# Substitutions in a minibinder against UPF0178 protein VC0395_A0405/VC395_0897

The target is UPF0178 protein VC0395_A0405/VC395_0897 from Vibrio cholerae serotype O1.

Target sequence: MKIWVDADACPKVIRETLIRAAERTGVECTFVANHLIPLPKRDNIRALQVSSGFDIADNEIVRRTEAGDLVITADIPLADEVISKGGLALNPRGELYTKETIKARLNIRDFMDTMRASGIQTGGPAALSQTERREFANHLDRILAKRTG

Starting binder sequence: SDSEEIARRLKKEENLTKAELARNKRHIKEVKKLIKIAERMIKRAKKKGNKKLLKRLKKQLKGFKKYLKYLYKRRRKLKKKLRRIRRKMRAQ

Predicted starting complex, target first:
Amino acid sequence: MKIWVDADACPKVIRETLIRAAERTGVECTFVANHLIPLPKRDNIRALQVSSGFDIADNEIVRRTEAGDLVITADIPLADEVISKGGLALNPRGELYTKETIKARLNIRDFMDTMRASGIQTGGPAALSQTERREFANHLDRILAKRTG
Amino acid sequence: SDSEEIARRLKKEENLTKAELARNKRHIKEVKKLIKIAERMIKRAKKKGNKKLLKRLKKQLKGFKKYLKYLYKRRRKLKKKLRRIRRKMRAQ
Repeated sequence: MKIWVDADACPKVIRETLIRAAERTGVECTFVANHLIPLPKRDNIRALQVSSGFDIADNEIVRRTEAGDLVITADIPLADEVISKGGLALNPRGELYTKETIKARLNIRDFMDTMRASGIQTGGPAALSQTERREFANHLDRILAKRTG
Repeated sequence: SDSEEIARRLKKEENLTKAELARNKRHIKEVKKLIKIAERMIKRAKKKGNKKLLKRLKKQLKGFKKYLKYLYKRRRKLKKKLRRIRRKMRAQ
């Protein structure tokens, strides 16, 4: 199992949680971003800097993801592609995506676009809560505990 | 000890299941709101004769209703799981 992090949309506290988990477990963890990310010098913790641009980081993550890998992302289309390849997708807000829920999340995203095109205001995301941070850490720990089996 | 490890695992599972129930409740509320909005937009698209938008909206509404049914089924499973976990914790 390898962890791929869509780091451009990853909150700092979630990035720190991932770093600590990678240090503790030795799992390979790669942070993909269009900018430099300060990381501890460990053989298993890597940065992959990509060019700025539409979907460049997402495309690179999909290309590198293998079955059984974990991708950290809030981007629903990226999560859908990862799941289609047999990977796991975990949202920084603590939602573990499944085949059943990812289609519904895509439909909701598409409907939000339809509402915006019709002039309906959709609002923005709320701040990351302490409950969401705890949910993320709990899912991550469970996934990492199972990776040897 | 084995007993302490089992208790820790059960408490962790309880907390995660409670968080999943809270997330499920938020998703149910969200989807019900989207259904209402979609129904209003369908009514307006019919009045305007916008057949392409109407077809898209009807497909999206059908998907939301299917997802709502899934969310209710998931809620029942999570509530059952939580009761099972709590029964095992009392037996500790």

All structures and binding outcomes described here come from computation, and none has been measured.

Variant 1. The starting binder, the first reference, receives methionine in place of Leu57 and leucine in place of Tyr67. Leu57 grazes target Phe111 and Thr114, while Tyr67 rests on target Ala104. (Throughout, residues numbered up to 92 are the binder's, and higher ones the target's.) Relative to the reference, the pair is predicted to bind far worse. No reliable bound arrangement emerges, so contacts cannot explain the loss, and neither substitution can be blamed alone.

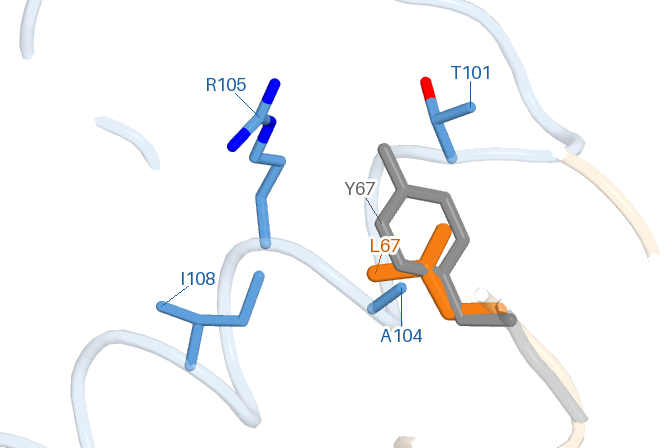
Leucine (orange) in place of binder Tyr67 (gray), with target Thr101, Ala104, Arg105 and Ile108 (blue). In every panel, a dashed line is a polar contact in that particular model; the description keeps to bonds found in a majority of the models.

Variant 2. Tryptophan goes in place of His27, a first-helix residue that only brushes target Glu95 and Arg105. The prediction for this substitution is that binding is flat. The indole lies against Arg105 and Ile108, and Tyr67 gains a hydrogen bond to Arg105. However, Glu30 loses its salt bridge to that arginine and Tyr70 leaves Thr101, so gains and losses may cancel.

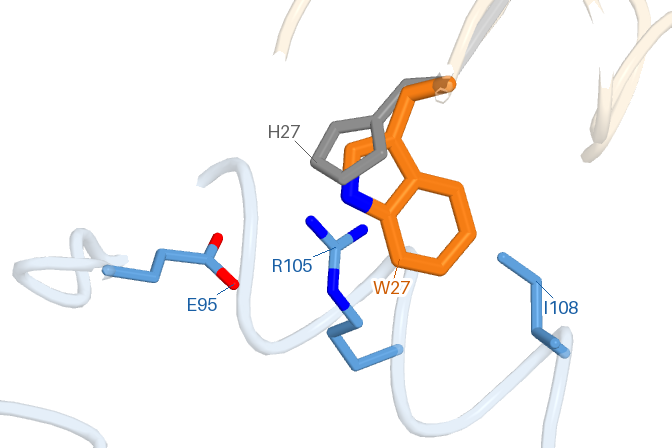
Tryptophan in place of His27, with target Glu95, Arg105 and Ile108.

Variant 3. This variant has tyrosine in place of Leu34, which sits against target Ile108 and Phe111, and phenylalanine in place of Tyr67, which touches Ala104. With both present, modelled binding stays level. Tyr34 adds Met112, Phe67 adds Glu100 and Thr101, and Glu20 takes over from Glu13 in pairing with Arg142. Binder Arg23 comes close to target Arg105, and their repulsion may offset the broader contact.

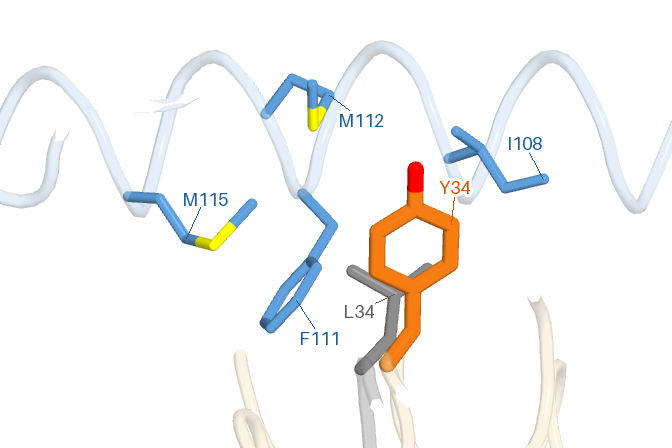
Tyrosine in place of Leu34, with target Ile108, Phe111, Met112 and Met115.

Variant 4. Leucine goes in place of Phe64, which projects from the second helix onto target Asn107, Ile108 and Phe111. Benchmarked against the reference, the variant ranks higher for predicted binding and becomes the new reference. Leu64 touches only Phe111, but Gln60 gains a backbone hydrogen bond with Asn107 and Tyr67 reaches Ile108. The smaller side chain may let its neighbors settle closer, outweighing the loss of the salt bridges made by Glu13 and Glu30.

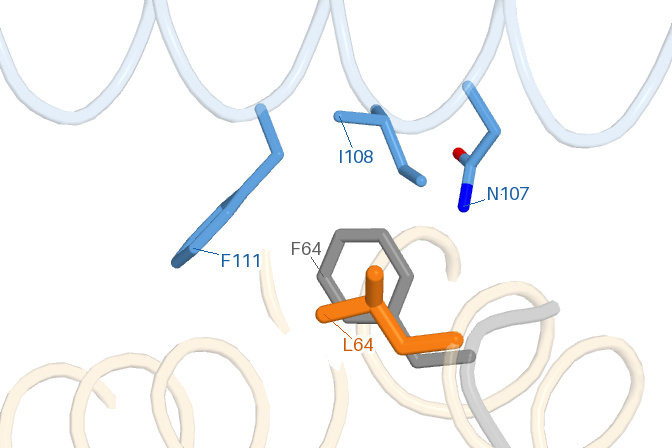
Leucine in place of Phe64, with target Asn107, Ile108 and Phe111.

Variant 5. Histidine goes in place of Tyr70, a second-helix residue lying on target Glu100 and Thr101. Relative to the reference, it is expected to bind about the same. The smaller ring keeps only Thr101, while Leu16 slips off Arg142 and Leu57 off Phe111. The contact with Glu100 therefore seems to contribute little.

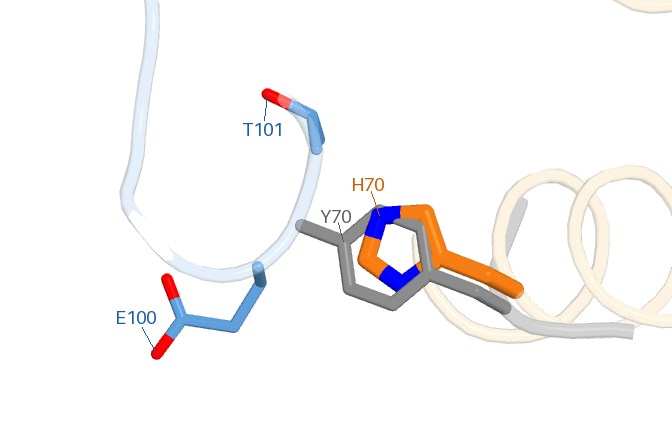
Histidine in place of Tyr70, with target Glu100 and Thr101.

Variant 6. Tyrosine in place of Leu34, the neighbor of target Ile108 and Phe111, is now tried alone. The computed call is that binding is flat. The ring extends to Met112 and Met115, and Glu30 regains its salt bridge with Arg105. Meanwhile His27 loses a hydrogen bond to Arg105 and Leu16 leaves Arg142, which may balance the added nonpolar contact.

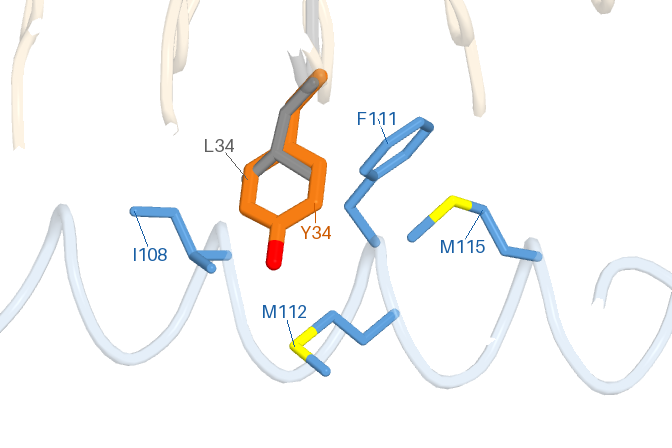
Tyrosine in place of Leu34, beside target Ile108, Phe111, Met112 and Met115.

Variant 7. The second helix takes glutamate in place of Leu57 and leucine in place of Gln60. Both original residues touch target Phe111, and Gln60 also forms hydrogen bonds with Asn107, Thr114 and the backbone of Asp110. With the pair in place, predicted binding falls steeply, and no dependable complex is found. A charge beside a nonpolar ring is often costly, and leucine's side chain cannot form hydrogen bonds. Either could be responsible, but the variant does not separate them.

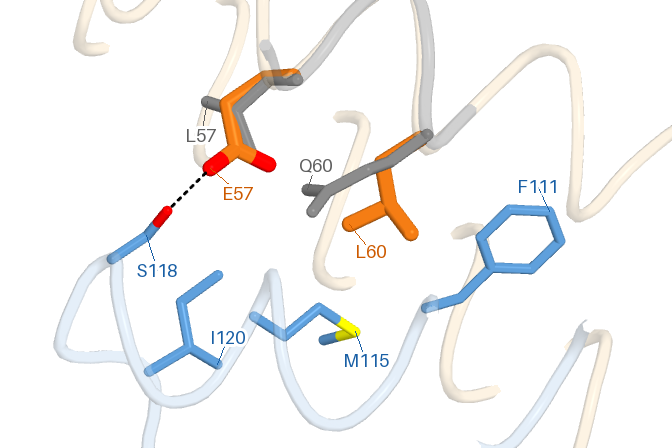
Glutamate in place of Leu57 and leucine in place of Gln60, with the earlier binder overlaid on the new pose near target Phe111, Met115, Ser118 and Ile120.

Variant 8. Leucine goes in place of Ala19, a first-helix residue that scarcely reaches target Glu135. Set against the reference, the variant ranks higher for computed binding, and Leu19 is carried forward. It lies along Arg134 and Glu135, and binder Arg23 regains a salt bridge with Glu95. Charged side chains have nonpolar stems, and leucine probably covers surface there that alanine is too short to use.

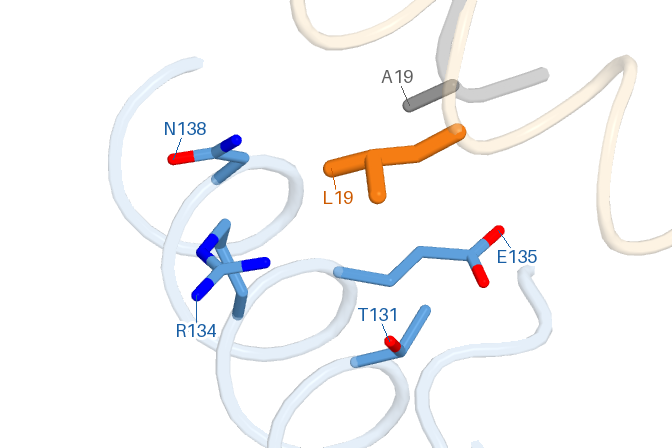
Leucine in place of Ala19, with target Thr131, Arg134, Glu135 and Asn138.

Variant 9. The reference, now carrying Leu19 and Leu64, receives tyrosine in place of Leu34, which still meets target Ile108 and Phe111. Relative to that reference, the variant is predicted to bind about the same. Tyr34 adds Met115, Leu19 reaches Asn138, Leu57 reaches Thr114, and Arg9 forms a hydrogen bond to the backbone of Gly149. The contacts do not explain why these additions bring no benefit.

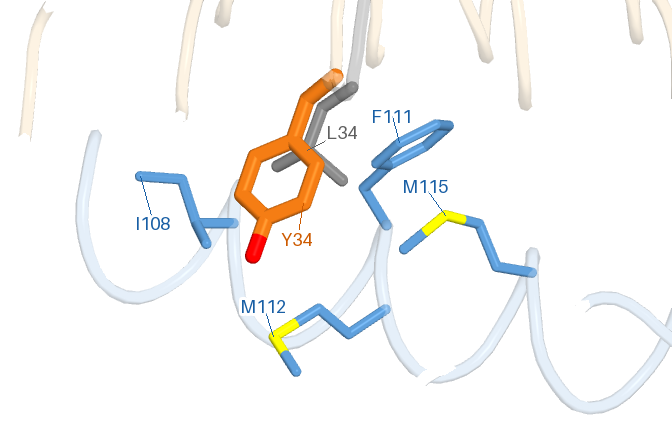
Tyrosine in place of Leu34, near target Ile108, Phe111, Met112 and Met115.

Variant 10. Tyrosine in place of Leu34 is again combined with phenylalanine in place of Tyr67. In the reference, Leu34 touches target Ile108 and Phe111, and Tyr67 touches Ala104 and Ile108. The call for this pair is that modelled binding is probably down. Tyr34 adds Met112 and Met115, Phe67 adds Thr101, and Gln60 regains its backbone hydrogen bond with Asn107, so the contacts offer no explanation. Comparison with variant 9 tentatively implicates Phe67, though only in this background.

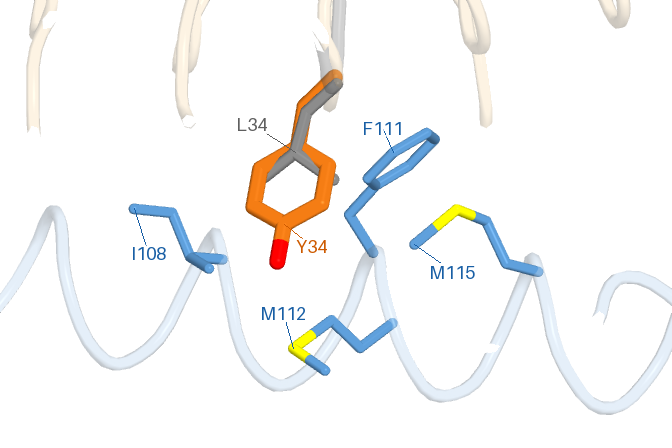
Tyrosine in place of Leu34, shown with target Ile108, Phe111, Met112 and Met115.

Variant 11. Phenylalanine returns in place of Leu64, whose partner is target Phe111. With the ring restored, predicted binding falls, so Leu64 stays. Phe64 touches Ile108 as well as Phe111, and Tyr67 gains a hydrogen bond to Arg105. The result mirrors variant 4 and suggests that fit matters more at this position than extent of contact.

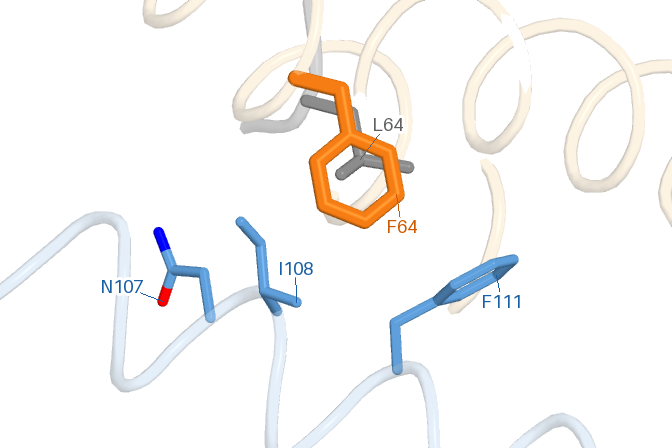
Phenylalanine in place of Leu64, with target Asn107, Ile108 and Phe111.

Variant 12. Serine goes in place of Arg56, a second-helix residue in glancing contact with target Thr114. Benchmarked against the reference, the variant ranks about equally for predicted binding. Ser56 makes no lasting contact, Gln60 recovers its bond with Asn107, and Leu16 leaves Arg142. The arginine appears dispensable at this edge of the interface.

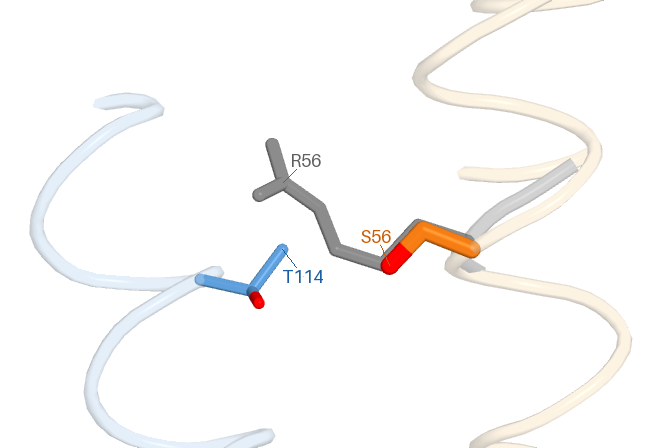
Serine in place of Arg56, with target Thr114.

Variant 13. Aspartate goes in place of His27, which only skims target Arg105. Relative to the reference, it is predicted to bind better, and it is kept. Asp27 forms a salt bridge with Arg105, while Leu19 reaches Asn138 and Gln60 regains its backbone hydrogen bond with Asn107. Since tryptophan touches the same arginine without benefit in variant 2, complementary charge seems more useful here than bulk.

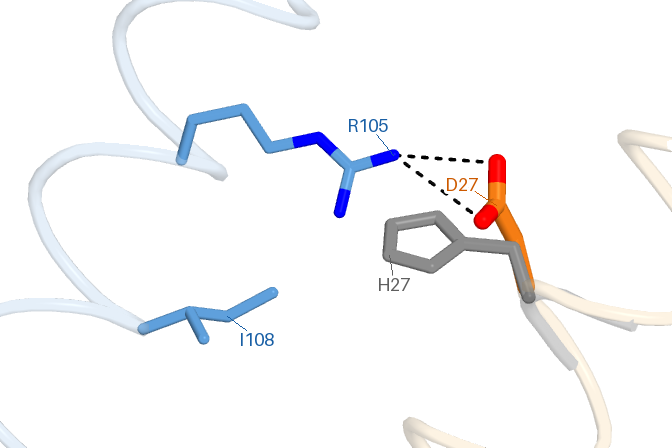
Aspartate in place of His27, with target Arg105 and Ile108.

Variant 14. Arginine goes in place of Lys59, a second-helix residue with no persistent target partner. The prediction is that binding is flat. Arg59 finds no partner either, as might be expected when the charge is conserved away from the interface. Elsewhere Lys12 pairs with target Asp141, while Glu13 parts from Arg142 and Gln60 from Asn107.

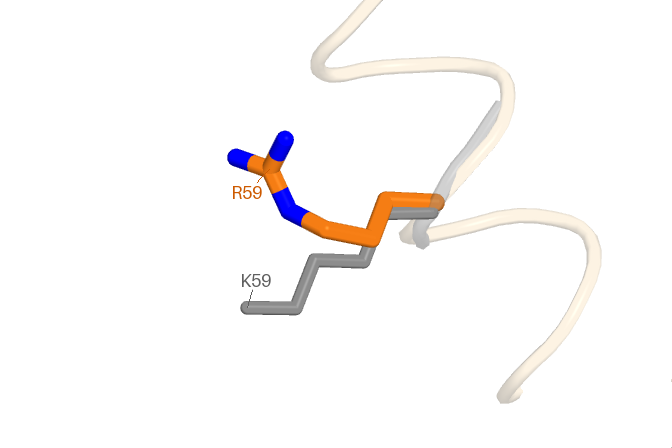
Arginine in place of Lys59, with no target residue near enough to be drawn.

Variant 15. Lysine goes in place of Arg76, which lies farther along the second helix and does not steadily engage the target. With lysine present, computed binding stays level. Lys76 is likewise unengaged. The salt bridge between Glu13 and Arg142 disappears without evident cost, which suggests that it carries little of the interface.

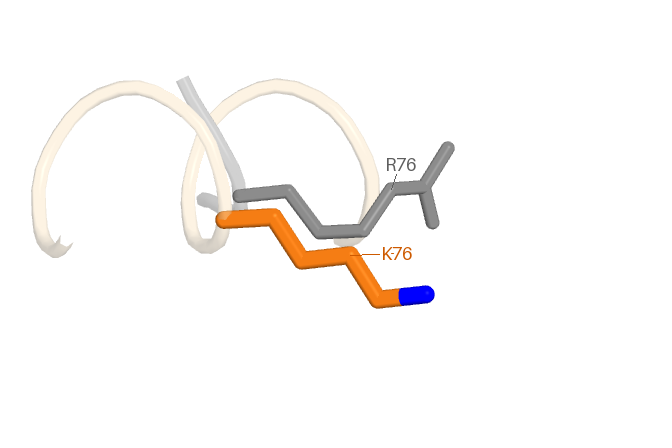
Lysine in place of Arg76, with no target residue close enough to show.

Variant 16. Arginine goes in place of Ile37, which presses from the first helix on target Phe111 and Met115. Compared with the reference, the variant ranks about equally for modelled binding. Arg37 keeps both partners and adds Ile120, perhaps because its long stem stands in for isoleucine. Met41 loses Thr114, and the Lys12 salt bridge to Asp141 appears as the Glu13 bridge to Arg142 lapses.

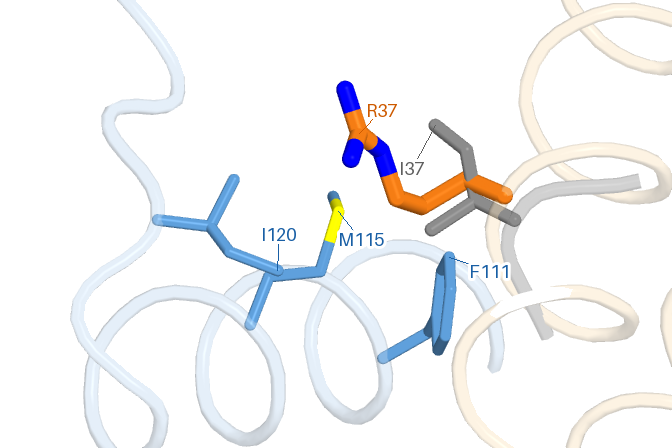
Arginine in place of Ile37, with target Phe111, Met115 and Ile120.

Variant 17. Tyrosine in place of Leu34 is paired with arginine in place of Lys58. Leu34 contacts target Ile108 and Phe111, whereas Lys58 has no regular partner. The computed call is that binding is flat. Tyr34 again adds Met112 and Met115, Arg58 stays free, and Leu57 reaches Thr114, with the same exchange of salt bridges as in variant 16. Leucine apparently supplies what position 34 needs already.

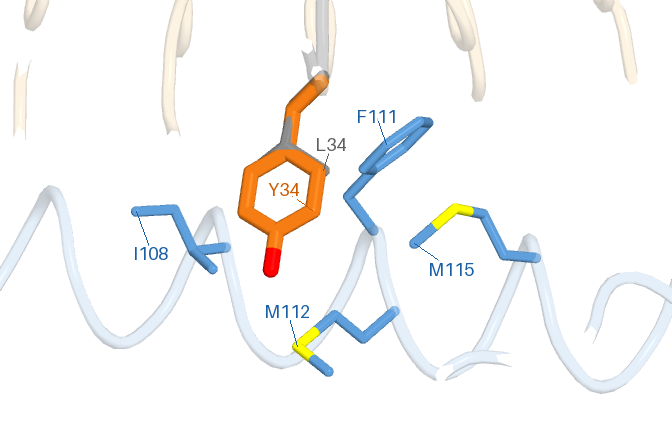
Tyrosine in place of Leu34, alongside target Ile108, Phe111, Met112 and Met115.

Variant 18. Phenylalanine goes in place of Tyr67, which rests on target Ala104 and Ile108, and alanine in place of Lys88, which has no stable target contact. With both in place, predicted binding rises slightly, and both are kept. Phe67 retains the same partners and Ala88 gains none, so the contacts do not explain the rise. Removing a hydroxyl beside nonpolar residues or shedding a positive charge could help, but neither is isolated, and Phe67 brings no gain alongside Tyr34 in variants 3 and 10.

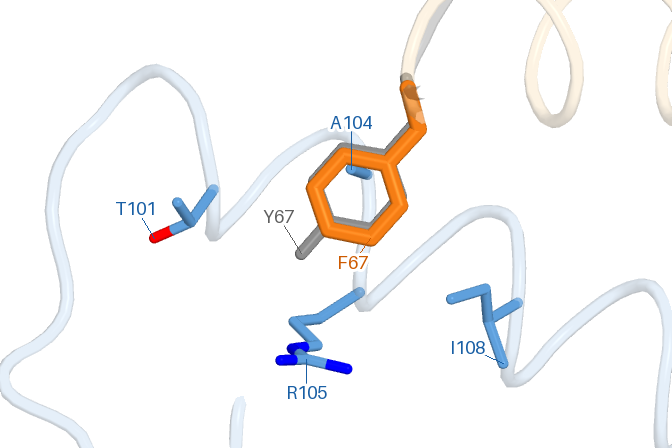
Phenylalanine in place of Tyr67, with target Thr101, Ala104, Arg105 and Ile108.

Variant 18 is the best design overall, carrying Leu19, Asp27, Leu64, Phe67 and Ala88. It is predicted to bind far better than the starting binder, with a confidently modelled interface.

Final binder sequence: SDSEEIARRLKKEENLTKLELARNKRDIKEVKKLIKIAERMIKRAKKKGNKKLLKRLKKQLKGLKKFLKYLYKRRRKLKKKLRRIRRAMRAQ

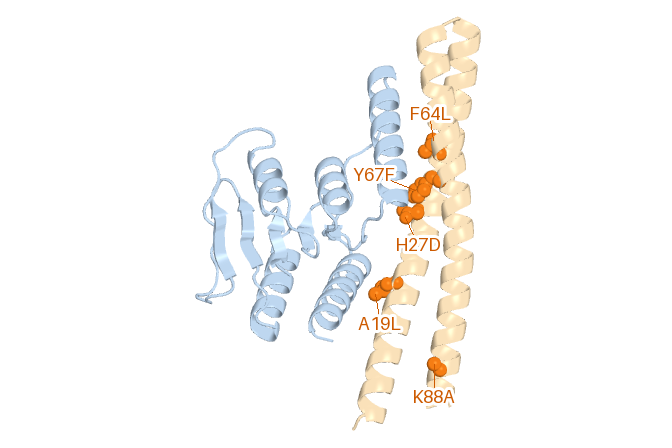
The whole final complex, with the target pale blue, the binder pale orange and the side chains that differ from the start as orange spheres.

The predictions favor a binder whose two helices surround target Phe111 and its neighbors Ile108 and Met115 with nonpolar side chains. Binder Leu34, Ile37, Ala38, Met41, Leu57 and Leu64 form this cluster, and Gln60 adds hydrogen bonds beside it. Position 67, over target Ala104 and Ile108, is aromatic in every reference. The clearest preferences come from single substitutions: leucine over phenylalanine at 64, leucine over alanine at 19 against target Arg134 and Glu135, and aspartate at 27 opposite target Arg105.

The predictions argue strongly against combining Glu57 with Leu60, or Met57 with Leu67. They give no reward for extra bulk at 27 or 34, and are largely indifferent to the substitutions tried at 37, 56, 59, 70 and 76. For this target they favor well-fitted nonpolar side chains and a well-placed negative charge over simply adding contacts.